Researcher: The target is a putative short chain dehydrogenase from Enterobacterales, possibly one domain of it: MHYQPKQDLLNDRIILVTGASDGIGREAAMTYARYGATVILLGRNEEKLHQVASHINEETGRQPQWFILDLLTCTSENCQQLAQRIAVNYPRLDGVFA

The starting design is a 66-residue minibinder: HNLTPEELRQINLDIGDEIVRRVITRKAKELGLSEEEKQRILSSRLKSFYKMRNMAEDFITGKLNQ

The predicted pose of the binder on its target:
Amino acid sequence: MHYQPKQDLLNDRIILVTGASDGIGREAAMTYARYGATVILLGRNEEKLHQVASHINEETGRQPQWFILDLLTCTSENCQQLAQRIAVNYPRLDGVFA
Amino acid sequence: HNLTPEELRQINLDIGDEIVRRVITRKAKELGLSEEEKQRILSSRLKSFYKMRNMAEDFITGKLNQ
């Protein structure tokens, strides 16, 4: 039996969500944010990412940052560059959804 | 809400697994897929979910937090 979620279950946790523009990734981003997580959005379509971020802001009062990259097709070098960009603004990463 | 690191990891896994299952099940119903085809798609997507999560955990424990 999975935990019965509370709004603050994931407070202070930082979750990277890949494929966040639509589909499963969008659903995941919304779900983690509803649990109180700080969500970082990753995907290929900036306009759709902005829309997801805006929706999360409307529901939670916090607008997540987004970055444009597809982790399923990126190189090791591109993944390292993404990690460096994230590290500028976040002290750690507590989880990933892909 | 005082989760241990292990409890947090398991909760993230459970939530992600449930999300994948819920979305794939909904899509399979909408498309009229057979149970066999649904299970094949679900298995493939869950495998990808756990694989990508393991890769990202390596970043979390080693490189990303340095």
């Amino acid at each position: 039996m999975h935990y019965q979620p509370k709004q603050d279950l994931l407070n202070d946790r930082i979750i990277l969500v890949t494929g966040a523009s639509d589909g499963i990734g969008r659903e995941a981003a919304m779900t983690y944010a509803r649990y109180g997580a700080t969500v970082i959005l990753l995907g290929r379509n900036e306009e759709k990412l902005h829309q997801v971020a805006s929706h999360i802001n409307e529901e939670t009062g916090r607008q997540p940052q987004w970055f444009i990259l597809d982790l399923l097709t990126c190189t090791s070098e591109n993944c390292q560059q993404l990690a460096q960009r994230i590290a500028v603004n976040y002290p750690r990463l507590d989880g990933v959804f892909a | 809400h005082n989760l241990t690191p292990e409890e947090l990891r398991q909760i993230n896994l459970d939530i992600g697994d449930e999300i994948v299952r819920r979305v794939i099940t909904r899509k399979a119903k909408e498309l009229g897929l057979s149970e066999e085809e649904k299970q094949r798609i679900l298995s493939s997507r869950l495998k990808s979910f756990y694989k990508m999560r393991n890769m990202a955990e390596d970043f979390i424990t080693g490189k990303l937090n340095q």

What is the site like?

Modeller: It includes one target helix running through I24 to Y35, another around C79 to A87, and neighboring strands and loops, including the stretch from R92 to A98. All structures and binding effects here are computed estimates that no experiment has tested.

Researcher: What does D to S at position 14 do?

Modeller: Predicted affinity is about the same. The change removes a negative charge from the binder's first helix, but neither this variant nor the start has a reliable placement on the target. The start remains the working design.

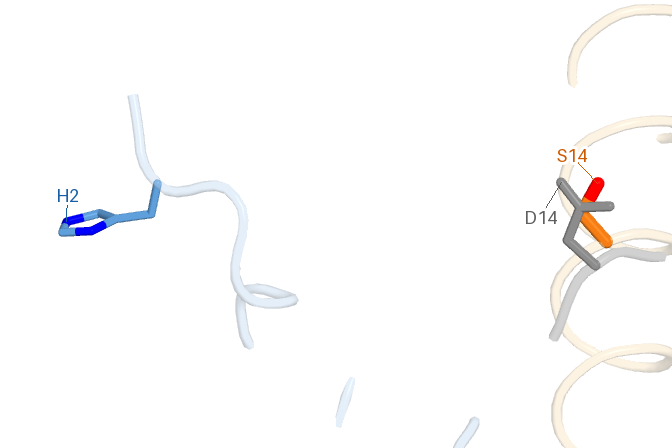
D to S at position 14 is shown near target H2, with the old side chain gray, the new one orange and the target residue blue. The close-ups each come from a single predicted structure, whose polar contacts are dashed; some don't hold up in repeat predictions, and the text doesn't count them.

Researcher: And F to D at position 49, in the second helix?

Modeller: That is predicted to weaken binding and is dropped. Trading an aromatic ring for a carboxylate may remove useful hydrophobic surface, though neither placement is certain enough to say.

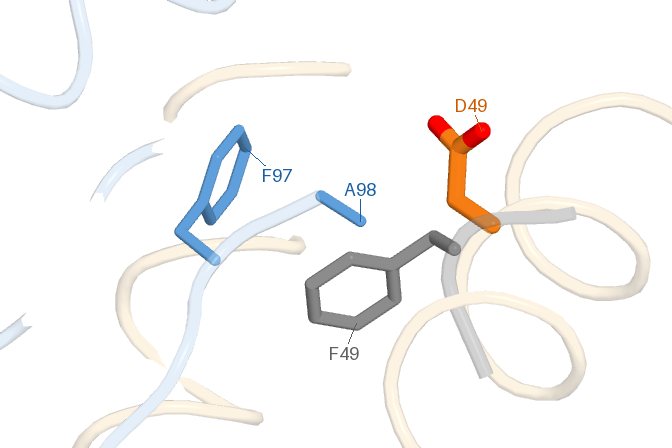
F to D at position 49 is shown with target F97 and A98.

Researcher: What about H to N at position 1?

Modeller: Predicted binding is essentially unchanged, so H stays. This is the binder's terminal loop, with no dependable contacts to compare.

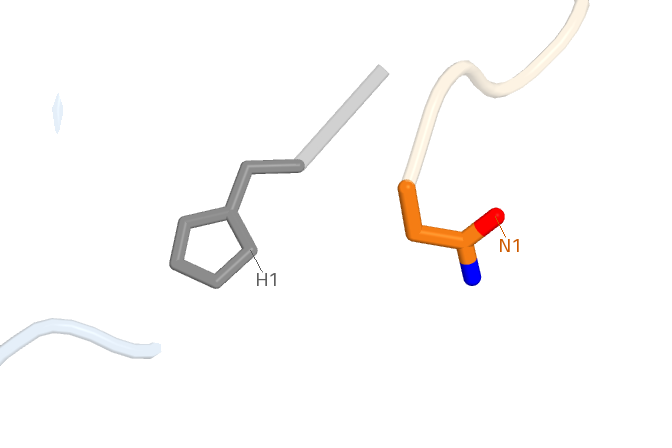
H to N at position 1 is shown with the old binder laid onto the new pose and no target residue close enough to draw.

Researcher: Suppose R to D at position 22 comes with M to E at position 52.

Modeller: Predicted affinity decreases, and both are discarded. Each helix gains an acid, at the cost of a positive charge and a hydrophobic side chain. The docking remains uncertain, and the two effects cannot be separated.

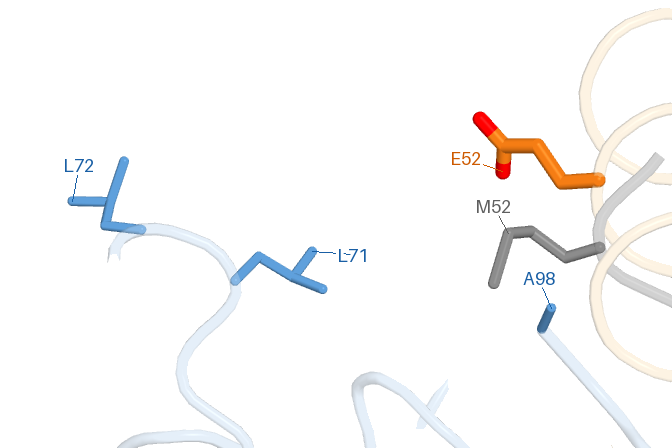
M to E at position 52 is shown with target L71, L72 and A98.

Researcher: How does I to E at position 19 fare?

Modeller: The variant is predicted to bind more weakly and is set aside. A charge may be unwelcome at this hydrophobic position on the first helix, but no trustworthy contacts confirm that.

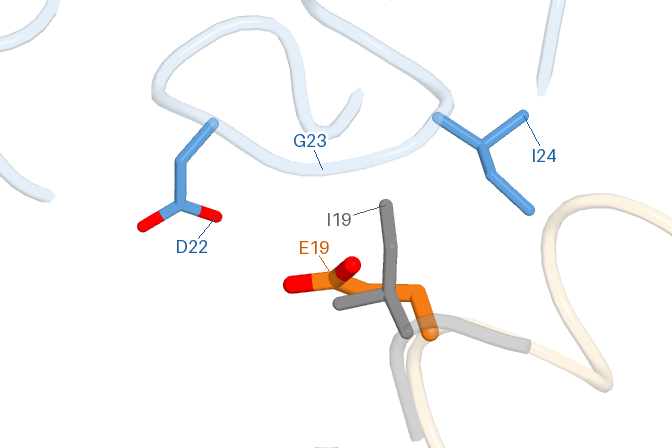
I to E at position 19 is shown with target D22, G23 and I24, the old binder laid onto the new pose.

Researcher: And D to N at position 14 with I to D at position 15?

Modeller: The pair is predicted to weaken binding, so the working design stands. The first helix loses a hydrophobic side chain and its negative charge moves along by one residue. Without a settled placement, the cause is unclear.

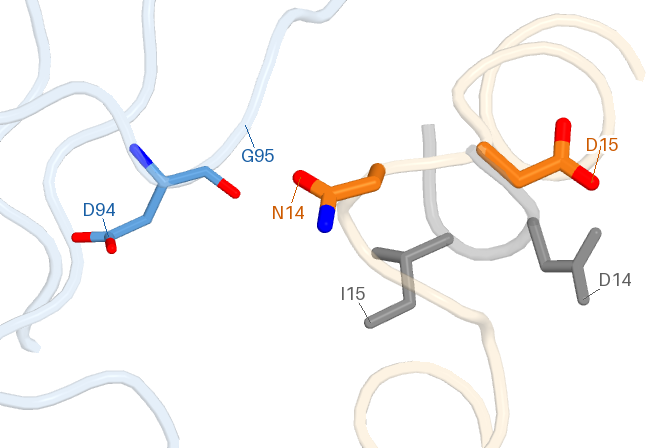
I to D at position 15 and D to N at position 14 are shown with target D94 and G95, the old binder laid onto the new pose.

Researcher: What about L to V at position 8 with I to V at position 19?

Modeller: Predicted affinity increases greatly, and this becomes the working design. The binder now has a well-defined placement, with its V8 against target R13 and its V19 against target E27, A28 and T31. Both side chains shrink but stay hydrophobic, which may let the first helix sit closer. Neither change can be credited alone.

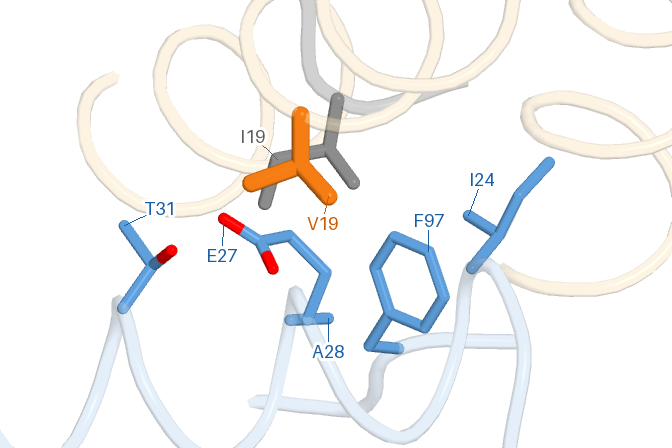
I to V at position 19 is shown with target I24, E27, A28, T31 and F97.

Researcher: From there, what does F to M at position 49 do?

Modeller: Predicted affinity holds about level, so F stays. Binder F49 rests against target F97. Methionine keeps that contact and reaches target A98, while binder R53 meets target V96. A flexible hydrophobic chain can apparently stand in for the ring.

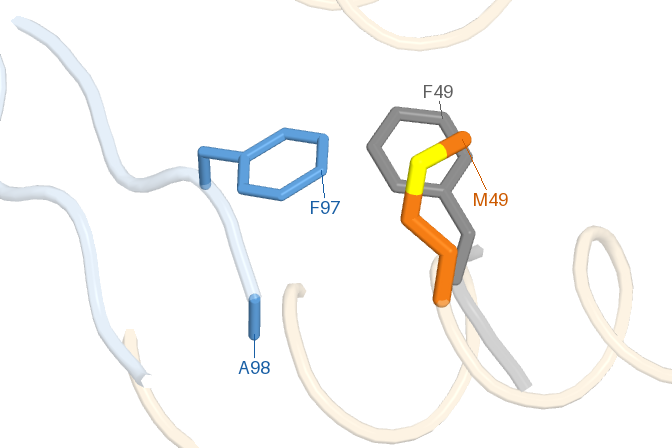
F to M at position 49 is shown with target F97 and A98.

Researcher: And V to S at position 8 with V to E at position 23?

Modeller: This variant is predicted to bind more weakly and is not kept. Binder S8 only grazes target R13. Binder E23 still meets target I24 and E27, as valine does, but puts a negative charge beside that glutamate. Binder R22 also loses its packing against target E27. Repulsion, reduced packing or both could be responsible.

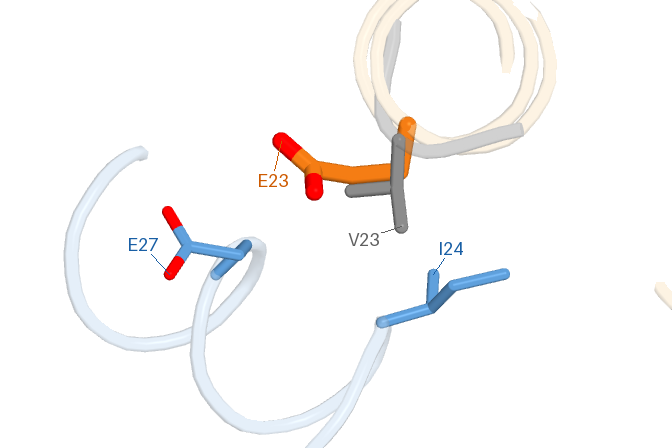
V to E at position 23 is shown with target I24 and E27.

Researcher: What happens with I to T at position 15?

Modeller: Predicted affinity decreases, so isoleucine stays. Binder I15 nestles among target L10, Y32 and Y35, whereas the smaller, more polar threonine reaches only the tyrosines. Binder E18 gains a hydrogen bond to target Y35, apparently too little to offset the lost hydrophobic contact.

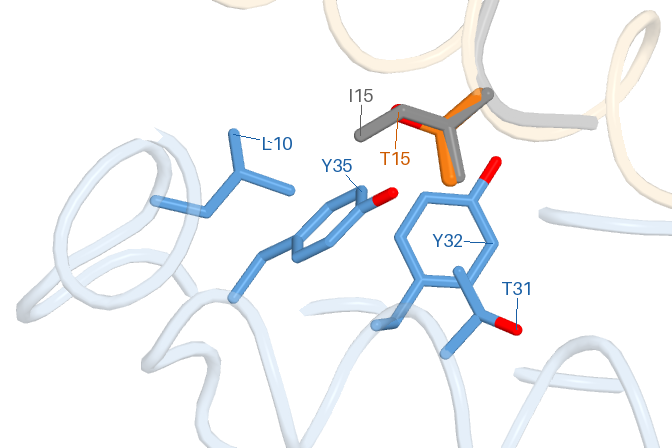
I to T at position 15 is shown with target L10, T31, Y32 and Y35.

Researcher: How about R to E at position 22?

Modeller: It is predicted to weaken binding sharply and is rejected. Binder R22 lies against target E27, forms a salt bridge with it and hydrogen bonds to target T31. With glutamate, the binder no longer docks reliably, plausibly because an attraction to target E27 becomes a repulsion.

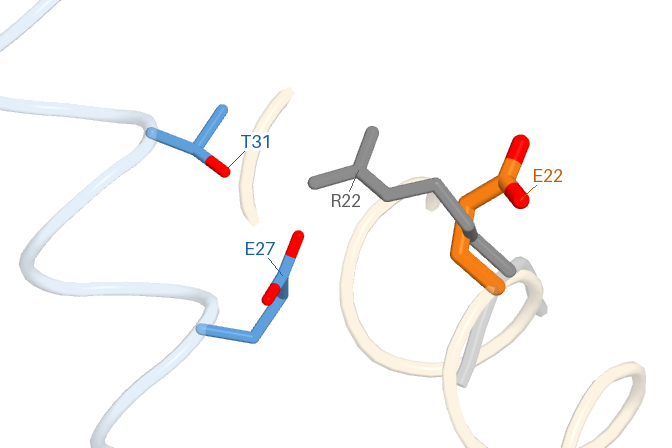
R to E at position 22 is shown with target E27 and T31, the variant laid onto the earlier design's pose.

Researcher: And N to A at position 12?

Modeller: The variant is predicted to bind more tightly and becomes the working design. Binder N12 leans on target Y32 and hydrogen bonds to the backbone of target D94. Alanine gives up both and keeps only the backbone hydrogen bond to target Y32, so the contacts do not explain the gain. Alanine's preference for helices may contribute, as may avoiding the cost of burying an amide.

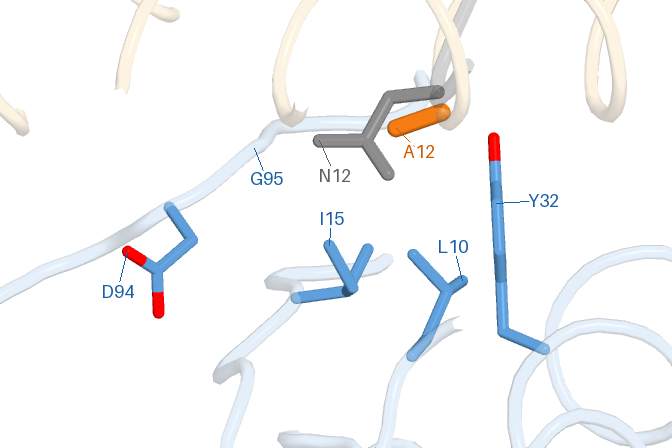
N to A at position 12 is shown with target L10, I15, Y32, D94 and G95.

Researcher: What about V to F at position 20 with F to I at position 49?

Modeller: Predicted affinity decreases steeply, and neither change is kept. Binder V20 and F49 touch target F97 from different helices, and the variant loses any dependable placement. A ring at position 20 might crowd that spot, but isoleucine could also contribute.

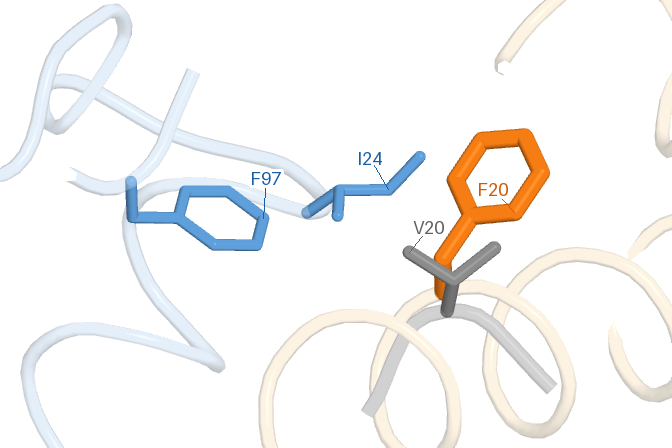
V to F at position 20 is shown with target I24 and F97.

Researcher: And V to D at position 8 with K to W at position 63?

Modeller: That variant is predicted to bind far more weakly and is dropped. In the working design, V8 contacts target R13 and K63 contacts target Q80, but the variant's docking is uncertain. An acid near an arginine might seem attractive, yet it replaces a nonpolar contact, and tryptophan adds considerable bulk. Either could matter.

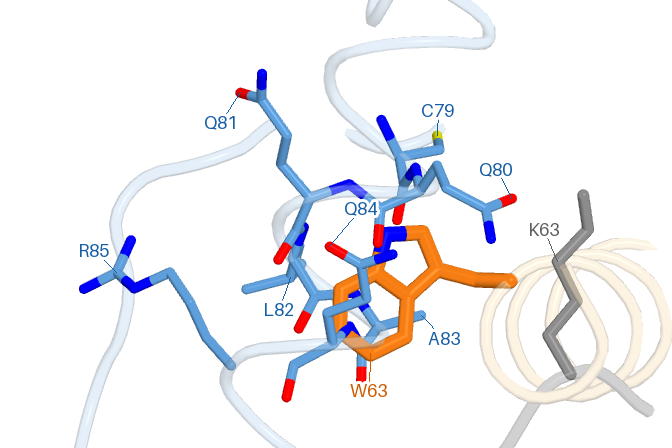
K to W at position 63 is shown with target C79 through R85, the variant laid onto the earlier design's pose.

Researcher: What does R to S at position 53 do?

Modeller: It is predicted to strengthen binding and is carried forward. Binder R53 lies against target V96, while serine instead hydrogen bonds to the backbone of target A98. Binder M52 also gains contact with that alanine. A short polar side chain may let the second helix approach the target backbone more closely.

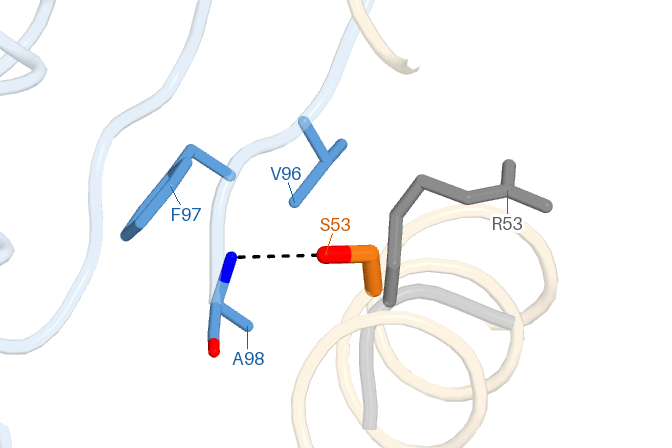
R to S at position 53 is shown with target V96, F97 and A98.

Researcher: And E to Y at position 57?

Modeller: Predicted affinity increases, and Y57 joins the working design. Glutamate touches target V96, whereas the tyrosine covers target G95 as well. Binder S53 adds a hydrogen bond to the backbone of target V96, and binder I60 and K63 gain contacts with target I86 and Q80, respectively. Binder R22 also no longer sits near the like charge of target R34. The broad ring may help seat the whole second helix.

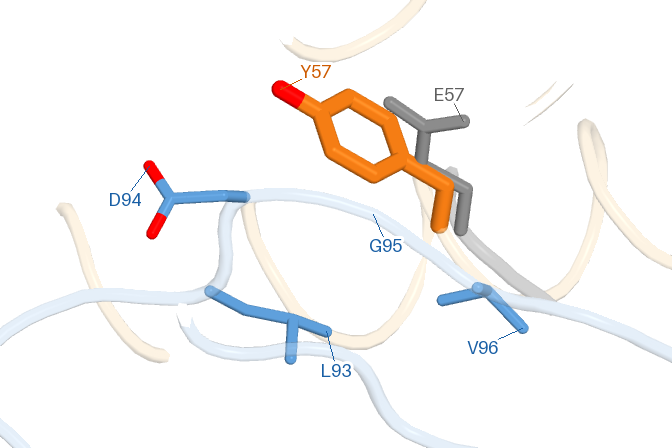
E to Y at position 57 is shown with target L93, D94, G95 and V96.

Researcher: How does F to I at position 49 fare alone?

Modeller: It is predicted to weaken binding, so F stays. Isoleucine keeps the contact with target F97 and adds target A98, but binder R45 loses its contact with target I24. A side chain that branches near the backbone may fit less well here.

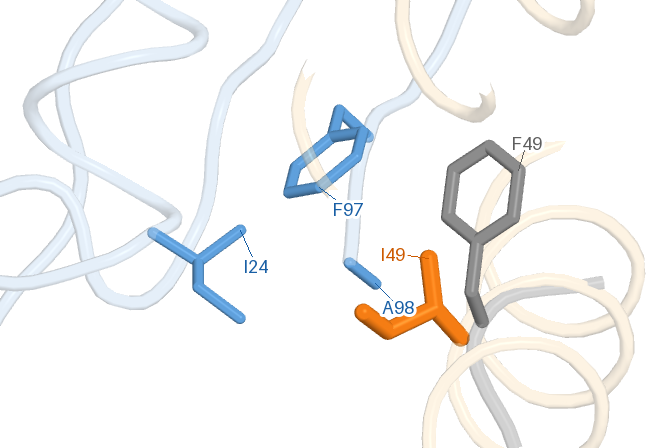
F to I at position 49 is shown with target I24, F97 and A98.

Researcher: And F to M at position 49 in this working design?

Modeller: Predicted affinity is again about the same, and F is retained. Either residue contacts target F97, though with methionine here, binder M52 loses touch with target A98. Since methionine is tolerated and isoleucine costs something, shape seems to matter alongside hydrophobicity.

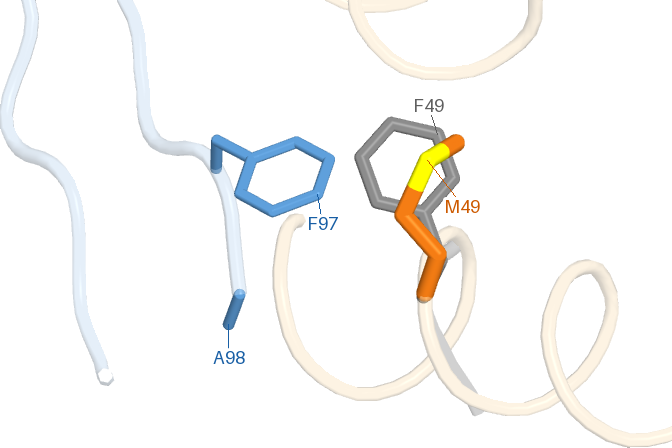
F to M at position 49 is shown beside target F97 and A98.

Researcher: Which design comes out best overall?

Modeller: The one carrying V8, A12, V19, S53 and Y57, which is predicted to bind far more tightly than the start. Its sequence is: HNLTPEEVRQIALDIGDEVVRRVITRKAKELGLSEEEKQRILSSRLKSFYKMSNMAYDFITGKLNQ

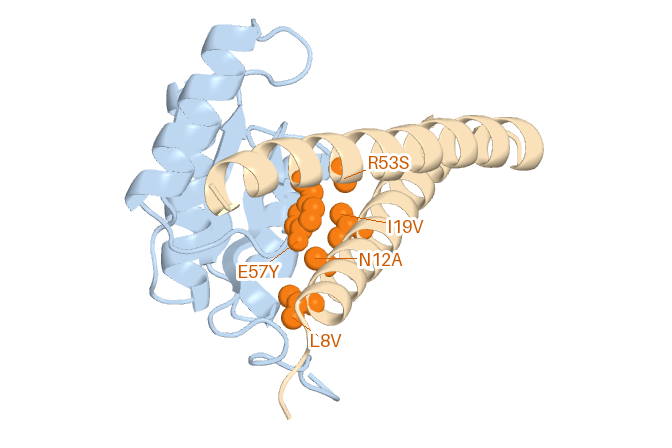
The whole final complex is shown with the target pale blue, the binder pale orange and the side chains that differ from the start as orange spheres.

Researcher: What does this target want from a binder?

Modeller: On the binder's first helix, the predictions favor compact nonpolar side chains: alanine at 12 beside target Y32, and valines at 8 and 19, supported as a pair. They favor isoleucine at 15 to reach target L10 and the tyrosines, and arginine at 22 to engage target E27 and T31.

On the second helix, they favor phenylalanine or methionine at 49 against target F97, serine at 53 for hydrogen bonds to the target backbone, and tyrosine at 57 over target G95 and V96. Binder F59, I60 and L64 extend the modelled interface along the target helix from C79 to A87, though no variant probes them.

The predictions argue against acids at binder positions 19, 22 and 49, threonine at 15 and isoleucine at 49. Less certainly, because these come only in pairs, they also disfavor a polar residue at 8, an acid at 23 and bulky rings at 20 or 63.